Researcher: The target is a protein-tyrosine-phosphatase: MGSSKFAIYPLEVGAGQVALSPIPGRSGAYETDLSAVLHWAPDLVLTMTTQSELDRMGATNFGDDLAAVGIQWRHLPIVDFGAPDNHIKAMWGEVSRGSADVLANSGKILIHCFGGCGRSGMVALRLMVEAGEAPDLALKRLRQTRPCAVETEDQQEWAANPSV

The starting nanobody is: EVQLVESGGGLVQPGGSLTLSCAASGSSLSDYSDAWYRQAPGKKRELVAGIDPDGITHYMDSVKGRFTISRDNAKNSVYLQMNSLRAEDTAVYYCAAKRELGGSGIIFYWGQGTLVTVSS

This is the structural model for those sequences.
Amino acid sequence: MGSSKFAIYPLEVGAGQVALSPIPGRSGAYETDLSAVLHWAPDLVLTMTTQSELDRMGATNFGDDLAAVGIQWRHLPIVDFGAPDNHIKAMWGEVSRGSADVLANSGKILIHCFGGCGRSGMVALRLMVEAGEAPDLALKRLRQTRPCAVETEDQQEWAANPSV
Amino acid sequence: EVQLVESGGGLVQPGGSLTLSCAASGSSLSDYSDAWYRQAPGKKRELVAGIDPDGITHYMDSVKGRFTISRDNAKNSVYLQMNSLRAEDTAVYYCAAKRELGGSGIIFYWGQGTLVTVSS
């Protein structure tokens, strides 16, 4: 059976690109989904899923598999339906700077959660706003690429209101 | 298309237990992610617990170990078992369900809410 449930949804952000995807393994074949990620060749991958979600999809070694080919990986586990807690907020300054550096050098960032919609859409919107886009216009543009992006009001509120 | 109706709220003493139910009609919840939210007076609605279509659960820290979310697909219902209740658990509890529309968009439904009061 085909694996049409895994795809990479890219858009331009600043001088670079951001893409959304479901969790690798969502198709039922982690190695196939990993190959699609490697073919797209991100410079940085942000993983929004919990470790339990990664393990369930056969993606336990995703970070190591990326590191083996020189792709930087950052794990920011957020529960489904959720927005960043205090721990993730504390990490965000460093992740944001690294992301901005990648984008400023015309690099590519892949952001995924389980479905590639809520949690990853939230983070993509946050990066777009931090790159100077007006939040409402950024969300509209993001949803033209990935219609399900940003699922909850809490996700939208965090993404639209950068304190930093 | 989906309608969610919560029940099981009420007045309970600290340390007590309640089971909240969320009955769905209109469509099967088998393809949905479900959640319980709560809203105390004057506060923002907050996520309490969630369960995905494969049955994987998660909880906010303050309820972990005390609350259990579950789903019974045969009864098309989602439950929240609340044990060791505290005064700070007083809130209106809402059931929510979401599903992707074939990757195009998302459907998100809310129930009407059921009040839980934890008081001596």

Modeller: Every structure and binding outcome here comes from computation rather than experiment.

Researcher: Numbering each chain sequentially, does the binder swap I56D improve the fit to the target?

Modeller: No, predicted binding worsens sharply. I56, in CDR2, rests against target R56, and with aspartate there is no reliable pose. An acid might seem a natural partner for arginine, but this position probably needs a larger surface to lie against it.

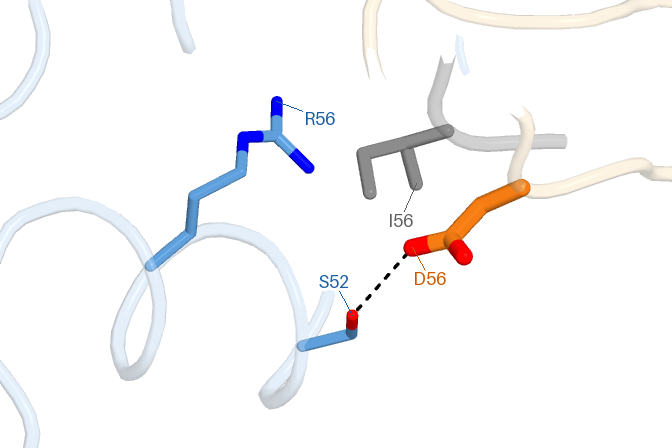
I56D near target S52 and R56, with the old side chain gray, the new one orange and target residues blue. In every panel, a dashed line is a polar contact in that particular model; some don't hold up in repeat predictions, and the text doesn't count them.

Researcher: True or false: H58N makes the nanobody a weaker binder.

Modeller: True, it is predicted to be weaker. H58, in CDR2, contacts target V79 and D80 and hydrogen-bonds to the D80 backbone. The candidate cannot be placed confidently; perhaps asparagine lacks the ring's reach and packing surface.

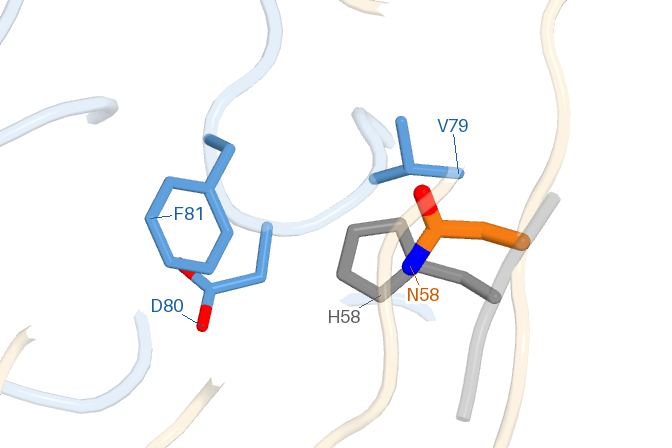
H58N beside target V79, D80 and F81.

Researcher: True or false: with I56S, the nanobody no longer binds as well as the starting design.

Modeller: True, it is expected to bind far less well, and its pose is uncertain. Serine is uncharged, which suggests that lost packing against target R56 is the problem it shares with aspartate.

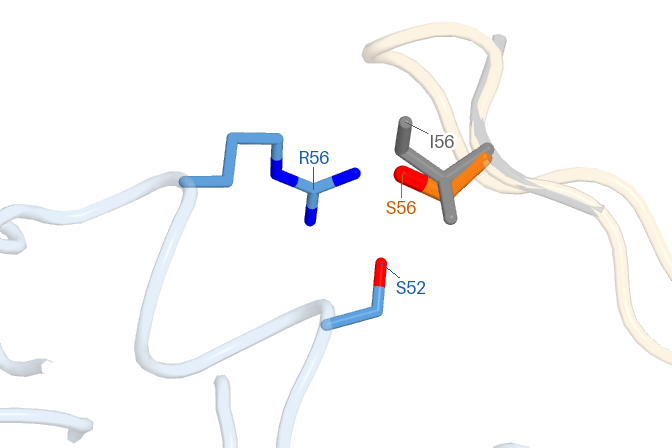
I56S laid onto the earlier pose, near target S52 and R56.

Researcher: What is the predicted effect of D54E?

Modeller: None. Either acid at this CDR2 position only grazes target R56 and F114, so the extra length seems to offer little. D54 stays.

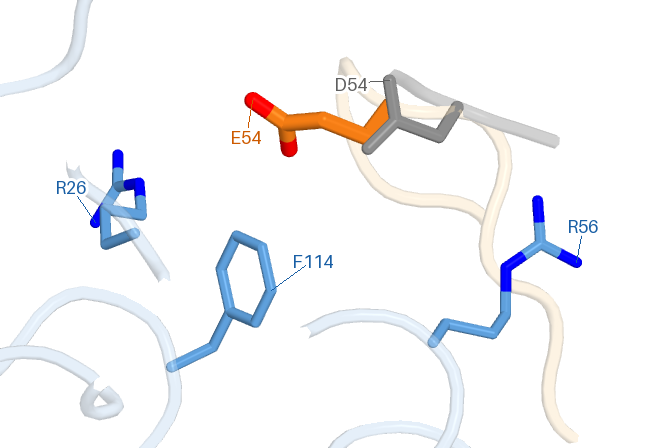
D54E with target R26, R56 and F114.

Researcher: Does A35V improve complementarity at the interface?

Modeller: No, modelled binding is much worse. A35, in CDR1, sits against target F81, which binder S33, Y37, L47, K98 and F108 also surround. Valine yields no dependable pose, possibly because its branched side chain crowds that ring.

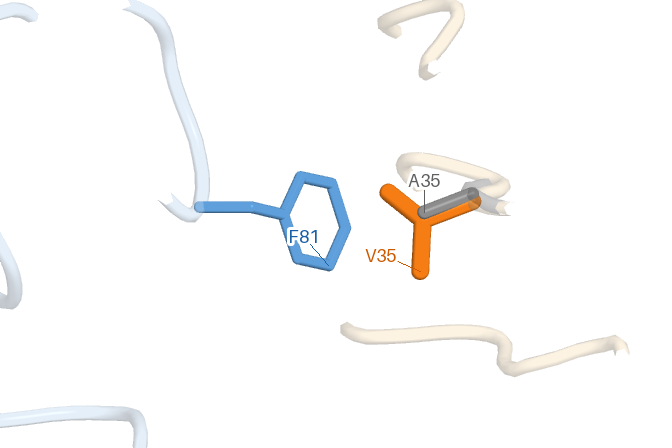
A35V laid onto the earlier pose, beside target F81.

Researcher: True or false: K98P weakens binding.

Modeller: True, predicted binding is far weaker. K98, in CDR3, forms salt bridges with target D80 and E151 and lies against F81 and E151. Proline cannot supply that charge or reach and may also distort the loop. No convincing pose emerges.

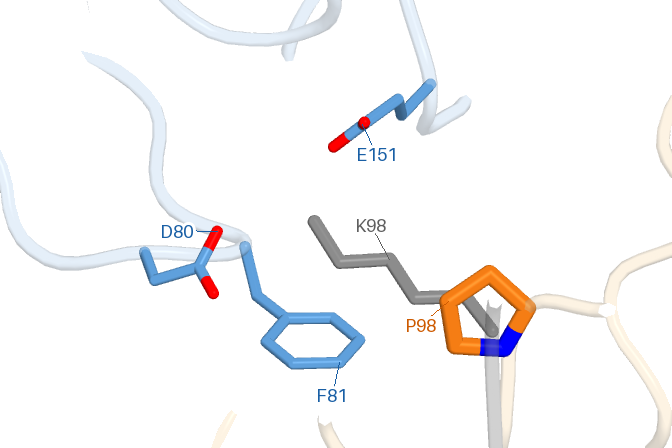
K98P laid onto the earlier pose, with target D80, F81 and E151.

Researcher: True or false: with G103D, binding falls short of the starting design's.

Modeller: False; it is predicted to bind about as well. The backbone of G103, in CDR3, hydrogen-bonds to target R146, whereas aspartate only brushes K5, Y9 and R146. The pose shifts: binder Y37, I56 and E100 lose their packing, binder P53 meets target R56, and binder E46 and D52 approach the like-charged target E153 and E53. With no net benefit, the swap is not kept.

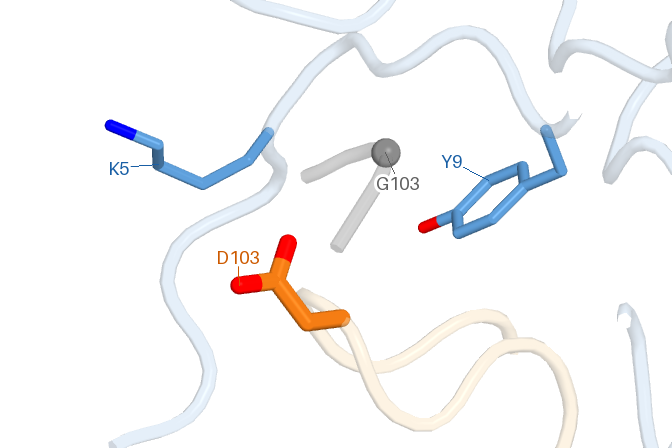
G103D with the old binder laid onto the new pose, near target K5 and Y9.

Researcher: Give me a verdict on A35L.

Modeller: Decline, and a large one in the prediction. Alanine's contact with target F81 gives way to an uncertain pose. Like valine, leucine is hydrophobic but probably too big.

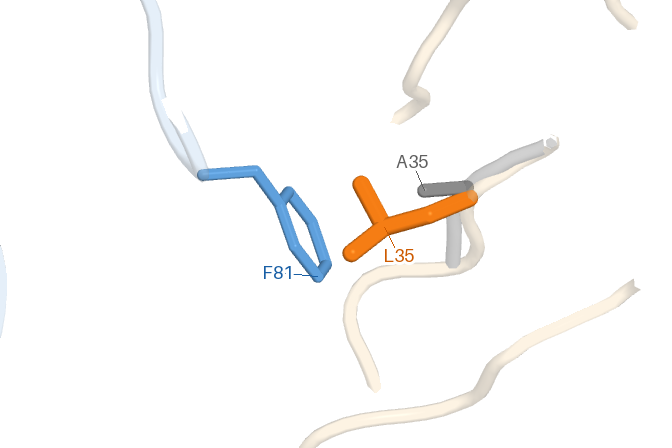
A35L laid onto the earlier pose, beside target F81.

Researcher: Does A35W improve the fit?

Modeller: No, computed binding drops steeply, with no trustworthy pose. Tryptophan could in principle stack with target F81, but all three larger replacements fare badly, suggesting that alanine leaves room that F81 needs.

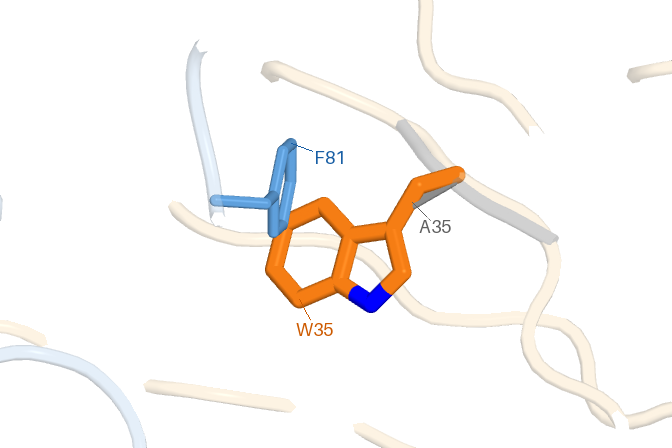
A35W laid onto the earlier pose, beside target F81.

Researcher: True or false: D34L makes a weaker binder.

Modeller: False, it is predicted to be much stronger, and this candidate becomes the best design so far. Both residues at this CDR1 position hardly touch target F81, so the contacts don't explain the gain. Leucine might settle the nanobody's own structure around S33 and A35, but that is conjecture.

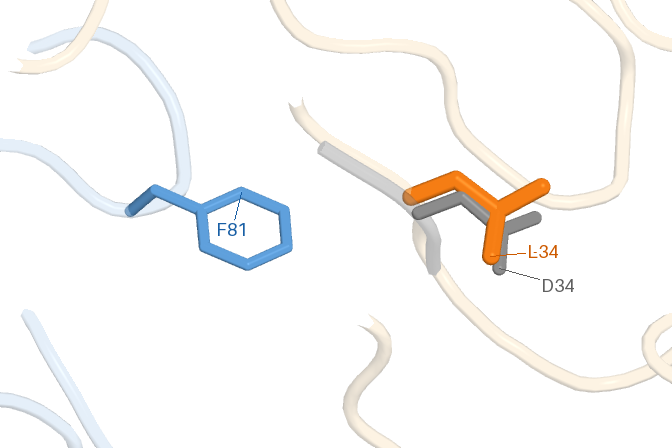
D34L near target F81.

Researcher: With D34L carried forward, true or false: adding F108L leaves it binding less well.

Modeller: True, modelled binding weakens. F108, in CDR3, presses against target F81 and T152, while leucine only skims F81 and E151. Binder S33 gains a hydrogen bond to target D80, apparently too little to replace the aromatic ring.

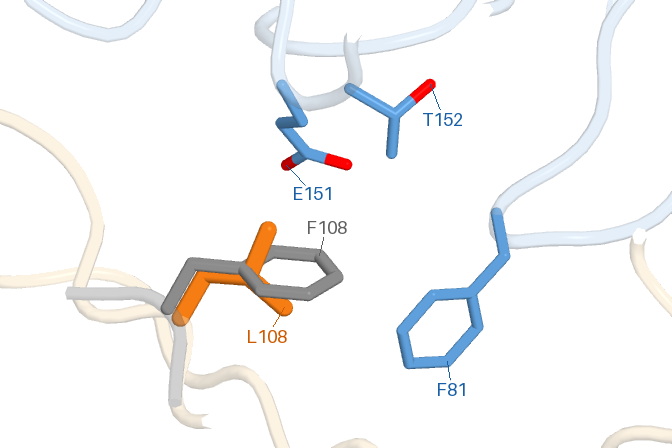
F108L with target F81, E151 and T152.

Researcher: What does H58N do now that D34L is present?

Modeller: Decline, predicted to be severe this time. Histidine's packing on target V79 and D80 and its bond to the D80 backbone again give way to an unreliable pose. It seems to matter in both backgrounds.

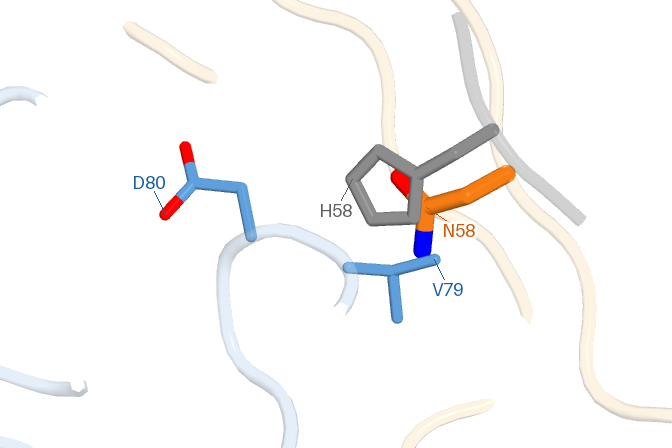
H58N beside target V79 and D80.

Researcher: Does E100Y improve complementarity?

Modeller: No, predicted binding is far worse. In this design E100, in CDR3, forms a salt bridge with target R26 and touches C117. Tyrosine contacts target F114, G115, C117 and E151, hydrogen-bonding to the last. Further hydrogen bonds link binder Y37 to the target F81 backbone, and binder G103 and S104 to target R146. Losing the charge may outweigh all this, though the contacts don't settle it.

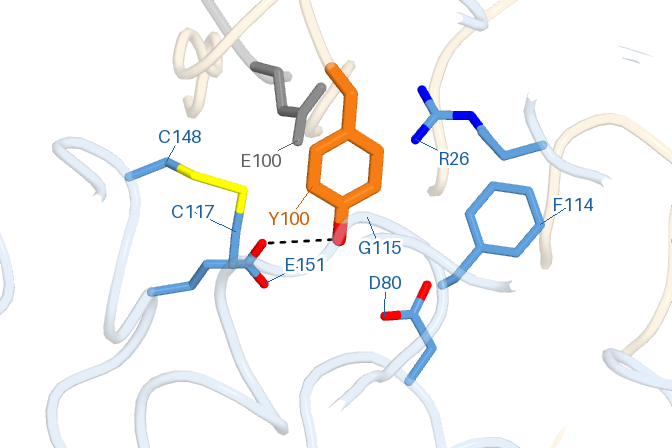
E100Y among target R26, D80, F114, G115, C117, C148 and E151.

Researcher: True or false: I56Y weakens binding.

Modeller: False, the prediction is for stronger binding, making D34L+I56Y the best design so far. Tyrosine lies against target R56 as isoleucine does, and binder E100 picks up contact with target C148. A broad aromatic face plausibly suits arginine's flat charged group, consistent with the poor showing of the smaller aspartate and serine.

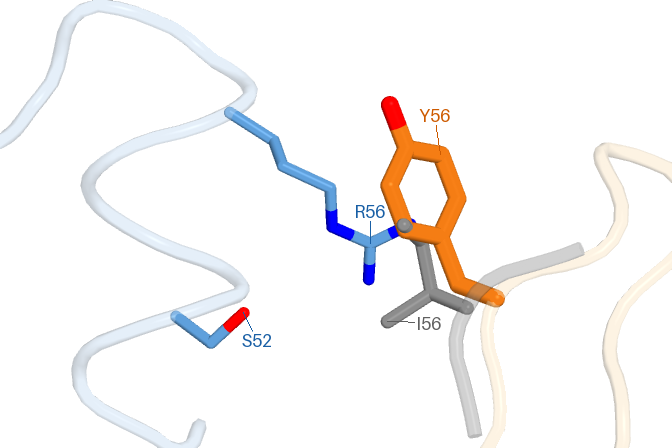
I56Y near target S52 and R56.

Researcher: True or false: with G103D added, that design no longer binds as well.

Modeller: False; it is expected to bind better, and the swap is kept. Here glycine barely reaches target P147, while aspartate forms a salt bridge with target R146. Binder E100 gives up its own bridge to R146 and its contact with target C148, ending up against target E151 and near D80, both like charges. The new bridge seems to outweigh those costs. The same swap is neutral in the starting design, so its value depends on the background.

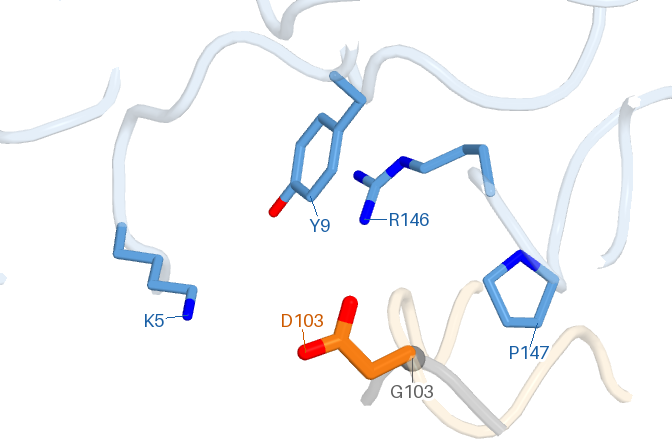
G103D with target K5, Y9, R146 and P147.

Researcher: Describe the consequence of D103S.

Modeller: Decline, according to the prediction. Serine loses the bridge to target R146 and only grazes P147. Binder E100 regains target R146 and C148 and leaves the nearby acids, yet that does not compensate, which supports a role for the charge of D103.

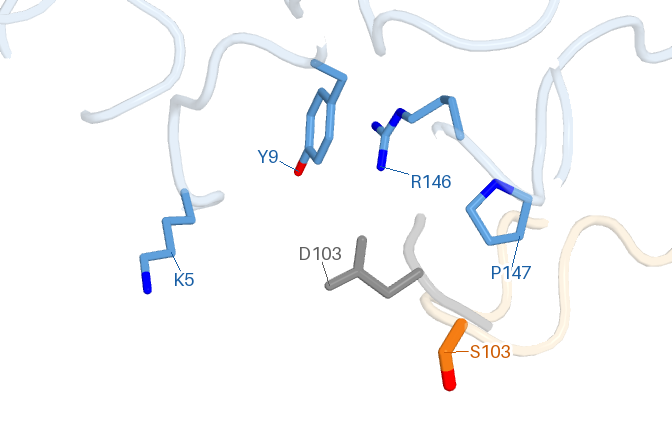
D103S with target K5, Y9, R146 and P147.

Researcher: Does S33Y improve the fit?

Modeller: No, computed binding worsens greatly. S33, in CDR1, touches target F81. Tyrosine touches both D80 and F81, and binder I106 gains contact with target C148. Those additions don't account for the drop, though bulk beside F81 may be hard to accommodate.

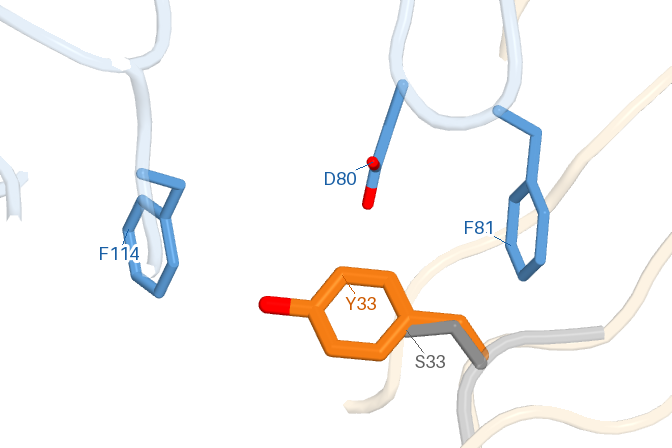
S33Y with target D80, F81 and F114.

Researcher: True or false: S104D makes a weaker binder.

Modeller: False; predicted binding barely shifts. Either residue at this CDR3 position only brushes target P147, and the added acid finds no charged partner. S104 stays.

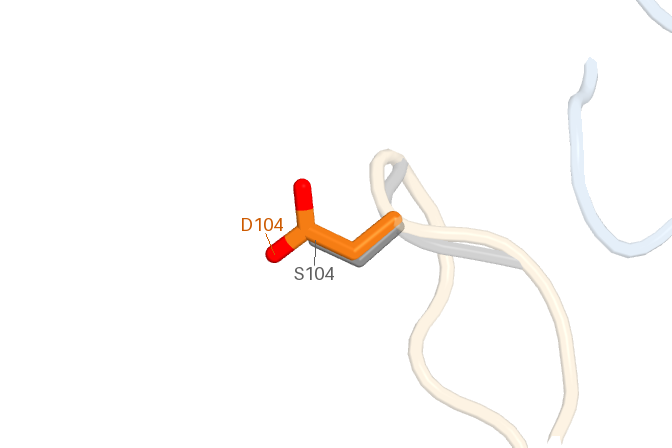
S104D, with no target residue close enough to be drawn.

Researcher: Which design comes out best overall?

Modeller: D34L+I56Y+G103D, which has a confidently modelled interface and is predicted to bind far better than the start: EVQLVESGGGLVQPGGSLTLSCAASGSSLSDYSLAWYRQAPGKKRELVAGIDPDGYTHYMDSVKGRFTISRDNAKNSVYLQMNSLRAEDTAVYYCAAKRELGDSGIIFYWGQGTLVTVSS

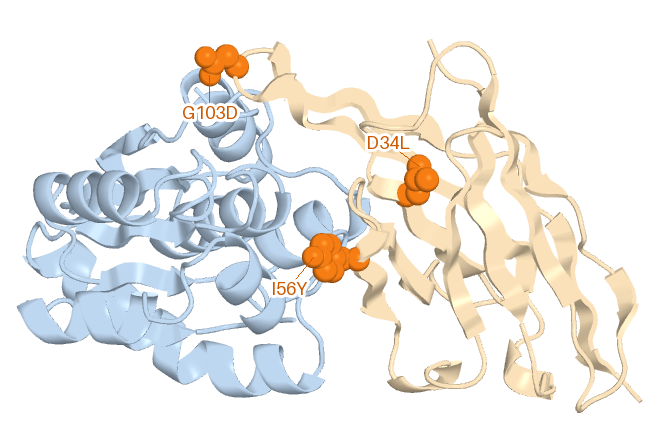
The whole final complex, with the target pale blue, the binder pale orange and the side chains changed by D34L+I56Y+G103D as orange spheres.

Researcher: What does this target want from a binder?

Modeller: The predictions favor a close fit around target F81, with small binder residues at 33 and 35, an aromatic ring at 108, and Y37 and L47 alongside. They strongly prefer leucine to aspartate at binder position 34, for reasons the contacts don't reveal. In CDR2, they favor histidine at 58 against target V79 and D80, and a large side chain at 56, with tyrosine the best tried, against target R56.

They also favor well-placed charges: binder K98 between target D80 and E151, binder D103 facing target R146 once the other two swaps are present, and glutamate over tyrosine at 100. Binder K44 and D52 pair with target E157 and R56, though no swap tests them.

The changes to avoid, on these predictions, are bulk at binder positions 33 and 35, smaller side chains at 56, 58 and 108, and proline at 98. The swaps at peripheral positions 54 and 104 make little difference, and extra contacts alone do not ensure stronger predicted binding.